The target is a NIPSNAP protein from Paracoccaceae.

Target sequence: MNLYHCMIELKRDAQALAFASATEHWLSGLASRGLIGEWKLFRRKFGLASAQHSDMILTIEVEDMAQLESAFRSLADAGSPADQKYYDLMHDMIGQLAVGLYRPYPDPTQRESVALV

Starting minibinder: GEEELQEYYEAFQLLKIHFIMDQAKKFKISYKILFKLFDENLPKLFKKYLKIVAEYENPNDKKAIKEINKKSKKAMLKALLPFLKEEKKKQAKQ

Folding the sequences together gives this model.
Amino acid sequence: MNLYHCMIELKRDAQALAFASATEHWLSGLASRGLIGEWKLFRRKFGLASAQHSDMILTIEVEDMAQLESAFRSLADAGSPADQKYYDLMHDMIGQLAVGLYRPYPDPTQRESVALV
Amino acid sequence: GEEELQEYYEAFQLLKIHFIMDQAKKFKISYKILFKLFDENLPKLFKKYLKIVAEYENPNDKKAIKEINKKSKKAMLKALLPFLKEEKKKQAKQ
């Protein structure tokens, strides 16, 4: 399992519900077709947060990078105009995006490397 | 080694995805065309990525990653820009 982790700053805070709706339409469609695993959207709670924490966190589970690329490549499919519409709506609301790809650690299925000094 | 090269390829794939999504929005070019253009140049683009990575003693350092990503996206744009401009001209005729 790999975690595609997105820190999202919206262009306008008032668009939060519209953003969540577009995201759900897009990602629930991908999940129903087996192109991604579980996904979750979180909104930062008022108050206690370090300065680096974003307005929202989006997490998407994938088996590997090949699955993640296939999910995004599906936007090019002629049979997916609705997915492209919802992705574009969601993406147009993002002001800043910071992403990372994470894996379980330790991962018993992987050989862990020793760091060199 | 072979596992290290695979990790670099996976990082490159992530850059590929984000580059394509950014250019689709910026140039209003279809995702299908952008994936095709990138794939047609993929070995050349990956080699350029690896050359940039090789400039860094510790490419897994967060500061190094930020610089590698910035230089890599610039290299991708430089390599693909003539094709992107040609595609925009074709769309203007339609």
């Amino acid at each position: 399992m790999n975690l595609y982790h997105c820190m999202i700053e919206l262009k306008r805070d008032a668009q939060a519900l519209a953003f969540a709706s577009a995201t759900e339409h897009w990602l629930s469609g991908l999940a129903s077709r087996g192109l991604i695993g579980e996904w979750k959207l979180f909104r930062r709670k008022f108050g206690l947060a370090s300065a680096q924490h974003s307005d929202m966190i989006l997490t998407i589970e994938v088996e590997d990078m090949a699955q993640l690329e296939s999910a995004f490549r599906s936007l090019a499919d002629a049979g997916s105009p609705a997915d492209q519409k919802y992705y574009d709506l969601m993406h147009d609301m993002i002001g800043q995006l910071a992403v990372g790809l994470y894996r379980p650690y330790p991962d018993p299925t992987q050989r862990e490397s020793v760091a060199l000094v | 080694g072979e596992e290290e090269l695979q990790e670099y390829y996976e990082a490159f794939q992530l850059l590929k995805i984000h580059f394509i999504m950014d250019q689709a929005k910026k140039f209003k070019i279809s995702y299908k065309i952008l994936f095709k253009l990138f794939d047609e140049n993929l070995p050349k683009l990956f080699k350029k990525y690896l050359k940039i990575v090789a400039e860094y003693e510790n490419p897994n350092d967060k500061k190094a990653i930020k610089e590698i990503n910035k230089k890599s996206k610039k290299a991708m744009l430089k390599a693909l820009l003539p094709f992107l401009k040609e595609e925009k001209k074709k769309q203007a005729k339609q």

All structures and binding effects described here were computed, and none was measured.

## Variant 1: K32I

K32I, in the binder's second helix, made predicted binding much weaker. The lysine had only grazed target A76. Isoleucine settled against it, but binder Y31 lost contact with target A76 and Q84, and binder M21 with target L75. The branched side chain may have gained its contact by displacing more useful ones.

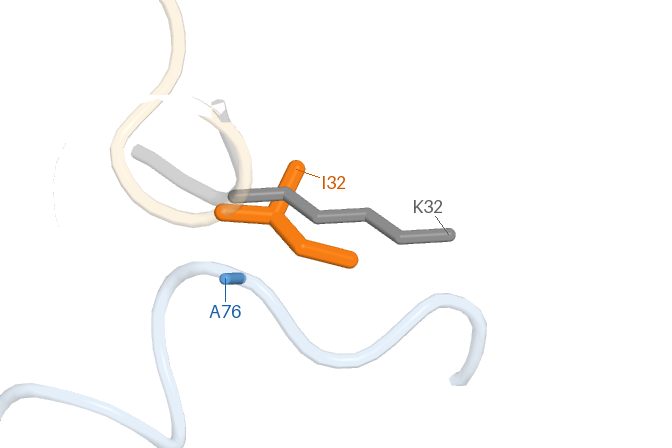
K32I beside target A76, with the old side chain gray, the new one orange and target residues blue. Throughout, dashed lines are the polar contacts of just the one model drawn; only those that persist from model to model count as bonds in the text.

## Variant 2: D39E

Predicted affinity decreased with D39E, further along helix 2. Glutamate kept the salt bridge to target R73 and, like aspartate, sat near the negative target E69. However, binder Q13 lost its hydrogen bond to E69, and binder K16 and M21 lost some packing. Accommodating the extra methylene probably shifted the interface.

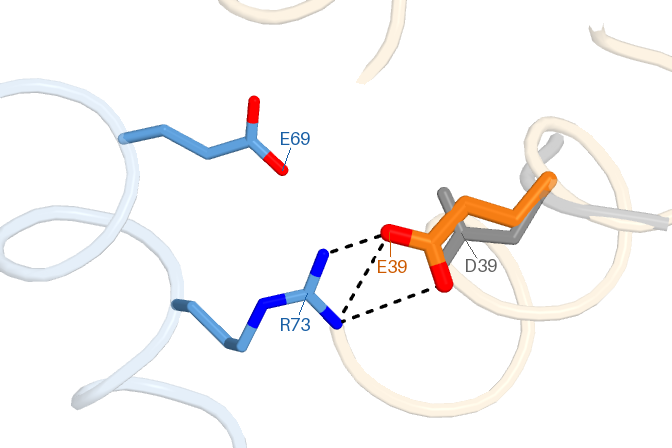
D39E with target E69 and R73.

## Variant 3: F35E

F35E, in helix 2, ranked far lower than the baseline. The phenylalanine had rested against target F72 and R73, whereas the mutant could not be placed reliably on the target. Glutamate might seem a good partner for arginine, but it likely could not replace the ring's broad nonpolar surface.

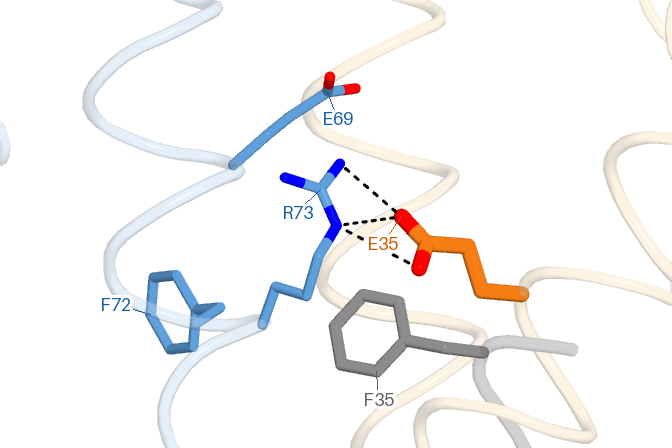
F35E with target E69, F72 and R73.

## Variant 4: D39A

D39A was predicted to be strongly deleterious. Alanine gave up the salt bridge to target R73 and made no lasting contact of its own. Binder Q13 also lost its hydrogen bond to target E69, and a new contact between binder F35 and E69 evidently did not compensate.

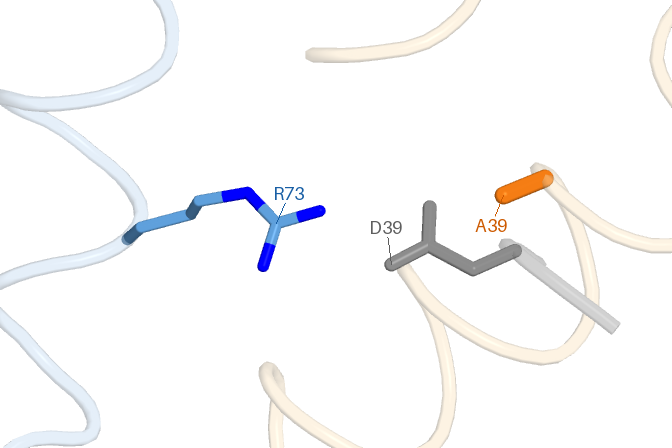
D39A beside target R73.

## Variant 5: I17W

In helix 1, I17W weakened predicted binding. Isoleucine had nestled against target L68, E69 and F72. Tryptophan kept these partners, reached target M65 and hydrogen-bonded to E69, but binder Q13 lost its hold on both M65 and E69. The bulky ring seems to have crowded out its neighbor.

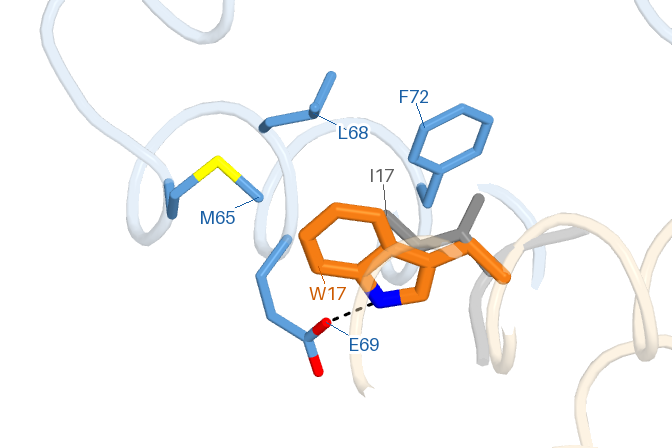
I17W among target M65, L68, E69 and F72.

## Variant 6: D39N

With D39N, predicted affinity decreased sharply. No dependable bound arrangement emerged, so the new contacts could not be read. Asparagine is about the size of aspartate but neutral, which suggests that the charge pairing with target R73 was what mattered.

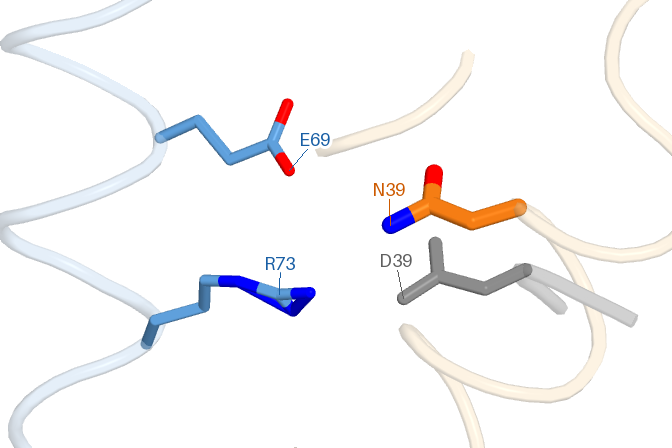
D39N with target E69 and R73.

## Variant 7: K16L

K16L, in helix 1, ranked lower. The lysine had formed a salt bridge with target E69 while lying near the positive target R73. Leucine made no persistent contact, and binder I17 came away from target L68. The attraction to E69 was apparently worth more than relief from the nearby like charge.

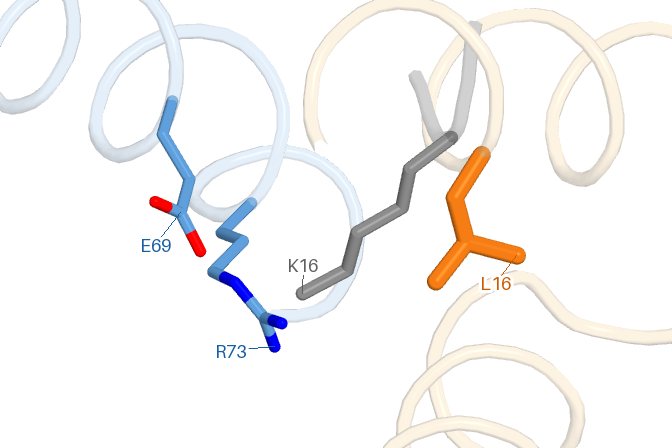
K16L with target E69 and R73.

## Variant 8: F35W

F35W made predicted binding stronger and became the new baseline. Tryptophan retained phenylalanine's contacts with target F72 and R73 and extended to E69. Its larger ring probably covered this stretch of target helix more fully, outweighing the packing lost between binder K16 and target E69 and between binder Y31 and target Y87. Binder K25 also moved away from the like charge of target K11.

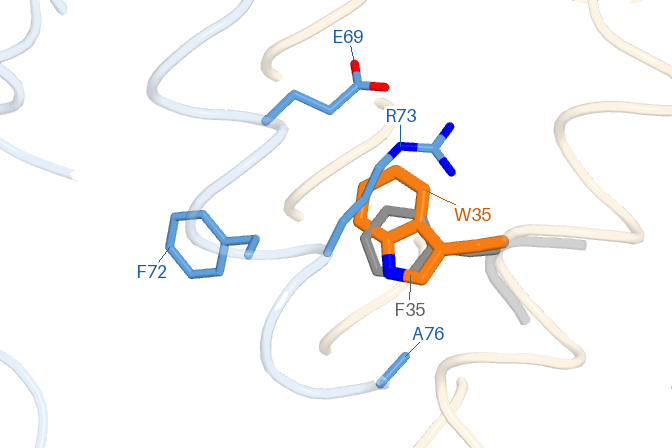
F35W with target E69, F72, R73 and A76.

## Variant 9: K25L

K25L, in helix 1, was predicted to be neutral and was not kept. In the baseline, lysine formed a salt bridge with target D92. Leucine instead leaned on target H91, while binder Y31 gained packing with target Y87 and D88. These gains may have roughly offset the lost ion pair.

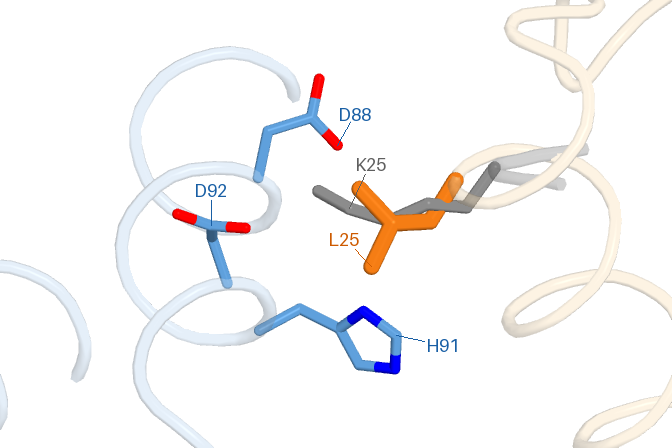
K25L near target D88, H91 and D92.

## Variant 10: W35L

Predicted binding was far weaker with W35L. Where tryptophan had spanned target E69, F72 and R73, leucine reached only R73. Nearby contacts rearranged too, with binder Y31 leaving target A76 and Q84 and meeting F72. Hydrophobicity alone therefore seemed insufficient at a position suited to a wide, flat ring.

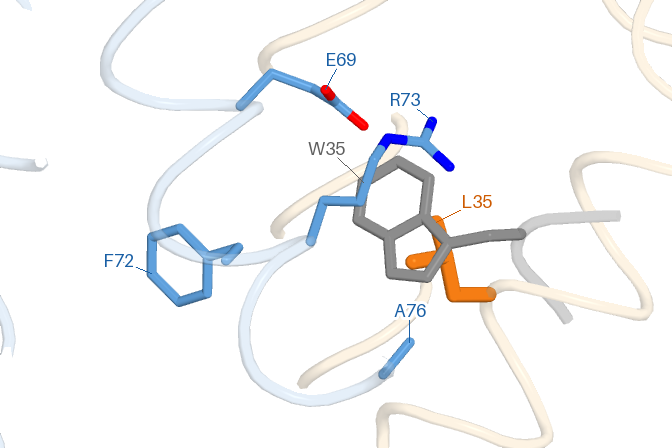
W35L with target E69, F72, R73 and A76.

## Variant 11: L14A

L14A, in helix 1, left predicted affinity about unchanged, and the baseline kept its leucine. That side chain had lain against target Y4 and M65, while alanine merely brushed target M65 and L101. Binder K16 regained packing with target E69. Either this compensated, or the leucine contributed less than its contacts implied.

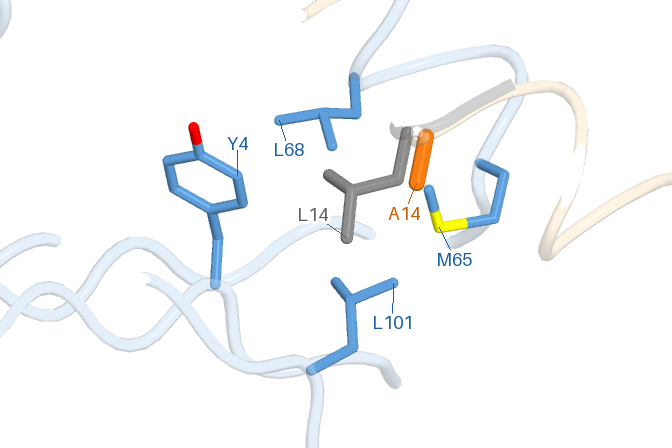
L14A among target Y4, M65, L68 and L101.

## Variant 12: L34M

L34M, in helix 2, was predicted to be beneficial and joined F35W in the baseline. Neither leucine nor methionine made sustained contact with the target, although binder Y31 recovered its contact with target Y87. The flexible methionine may have helped nearby side chains settle, but the contacts offer no direct explanation.

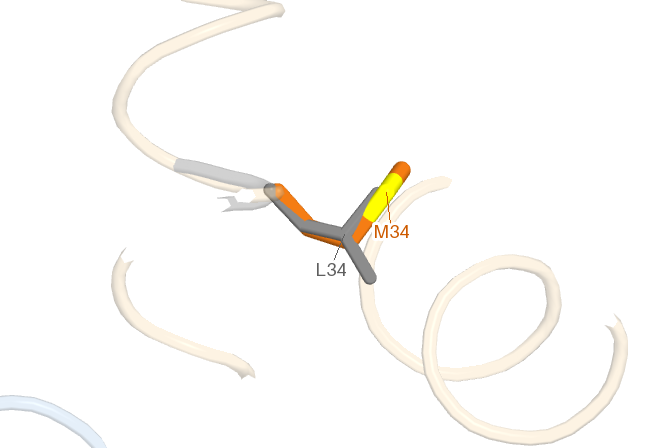
L34M, with no target residue close enough to be drawn.

## Variant 13: Q13N

Shortening a helix 1 amide with Q13N decreased predicted affinity. Both side chains touched target M65, but only glutamine hydrogen-bonded to target E69. Asparagine carries the same polar group on a side chain one methylene shorter, so the likely problem was reach.

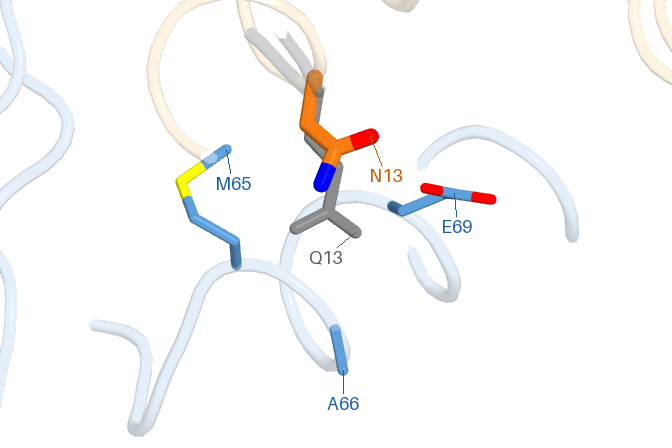
Q13N with target M65, A66 and E69.

## Variant 14: Q13Y

Q13Y ranked lower than the baseline. Tyrosine lay against target M65 and E69 without reproducing glutamine's hydrogen bond, and binder D39 ended up near the like charge of E69. Together with Q13N, this pointed to the hydrogen bond being more valuable here than added bulk.

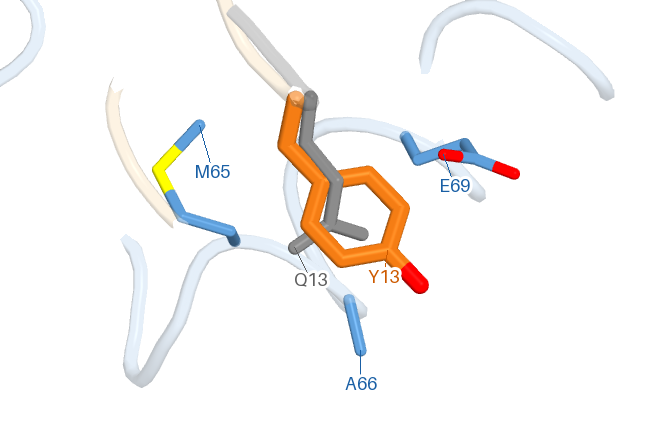
Q13Y with target M65, A66 and E69.

## Variant 15: Y31F

Y31F, in helix 2, was predicted to be deleterious. Phenylalanine preserved the ring's contacts with target L75, A76, Q84 and Y87, but had no hydroxyl to hydrogen-bond with target D88. Since no other contact changed, this was fairly clean evidence that the bond contributed in the model.

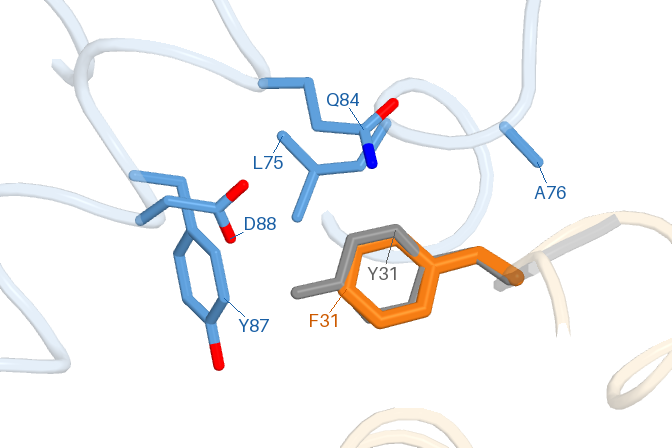
Y31F among target L75, A76, Q84, Y87 and D88.

## Variant 16: D39L

D39L made predicted binding much weaker. Leucine only skimmed target R73 where aspartate had formed a salt bridge, and binder Q13 lost its hydrogen bond to target E69. A new salt bridge from binder K25 to target D88 did not rescue it. Every uncharged replacement for binder D39 had cost more than glutamate, consistent with a need for negative charge.

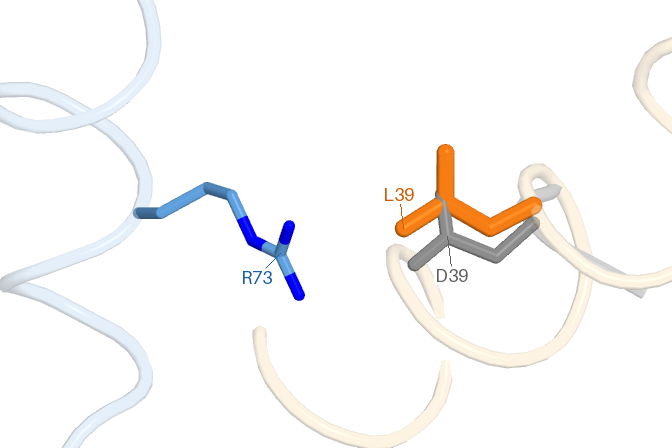
D39L beside target R73.

## Variant 17: I17V

Predicted affinity decreased with I17V. Valine still met target E69 and F72 but, being one carbon smaller, no longer reached target L68. As tryptophan had also ranked lower, this site appeared to prefer an intermediate size that filled the space without disturbing its neighbors.

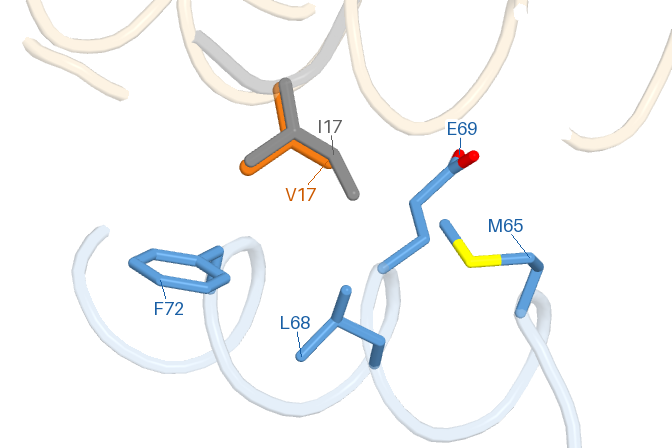
I17V among target M65, L68, E69 and F72.

## Variant 18: E10K

The helix 1 charge reversal E10K ranked about level with the baseline and was not carried forward. Both side chains rested on target M65, presumably through their aliphatic stems, so the terminal charge may have mattered little. Changes elsewhere were mixed: binder D22 gained a hydrogen bond to target H91 and binder L14 reached target V99, while binder E7 approached the like charge of target E112.

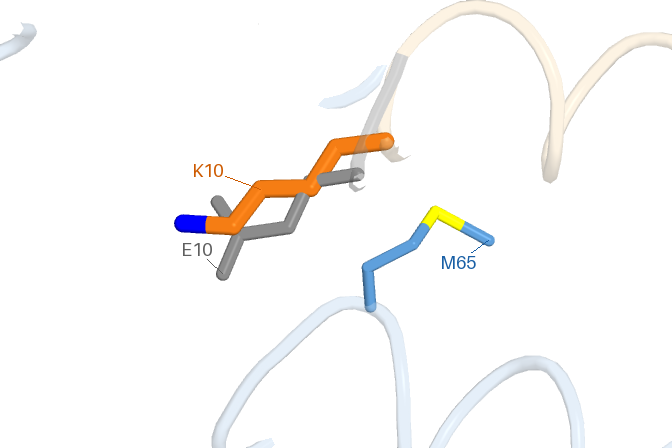
E10K beside target M65.

## Variant 19: W35F

W35F, which restored the original ring while retaining binder M34, weakened predicted binding. Phenylalanine held on to target F72 and R73 but lost E69. Like-charge pairs also reappeared, between binder K25 and target K11 and between binder D39 and target E69. Tryptophan's predicted advantage thus held with either leucine or methionine next to it.

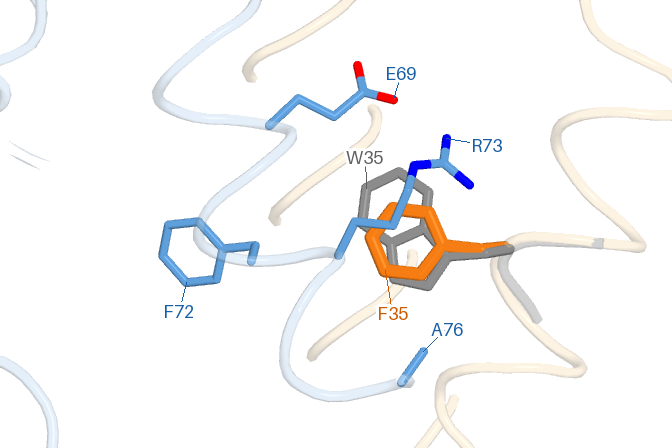
W35F with target E69, F72, R73 and A76.

## The best design and what the target favors

The best design carried L34M/F35W and ranked far higher than the start, with a confidently predicted interface.

Final sequence: GEEELQEYYEAFQLLKIHFIMDQAKKFKISYKIMWKLFDENLPKLFKKYLKIVAEYENPNDKKAIKEINKKSKKAMLKALLPFLKEEKKKQAKQ

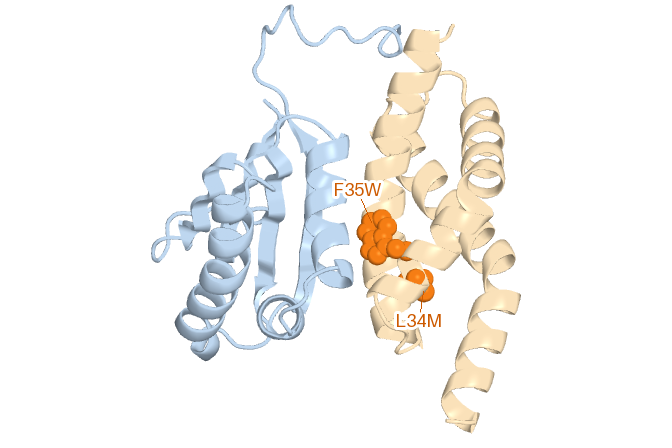
The final complex, with the target pale blue, the binder pale orange and the L34M/F35W side chains as orange spheres.

The predictions favor a binder that covers the target's helical surface around L68, E69, F72 and R73. On binder helix 2, that means a large aromatic at position 35, with tryptophan the best tried, and aspartate at 39 to pair with target R73. Tyrosine at 31 supplies both ring packing and a hydrogen bond to target D88, while methionine at 34 seems to help indirectly.

On binder helix 1, they favor isoleucine at 17 against target L68 and F72, with glutamine at 13 and lysine at 16 engaging target E69. Binder positions 10, 14 and 25 each tolerated the one mutation tried.

The changes to avoid in the binder, according to these predictions, are above all removing the charge at 39, losing the aromatic ring at 35 and placing isoleucine at 32. Resizing 17, lengthening 39 or giving up the polar interactions at 13, 16 and 31 carried smaller but clear predicted costs, even where the new side chain touched more of the target.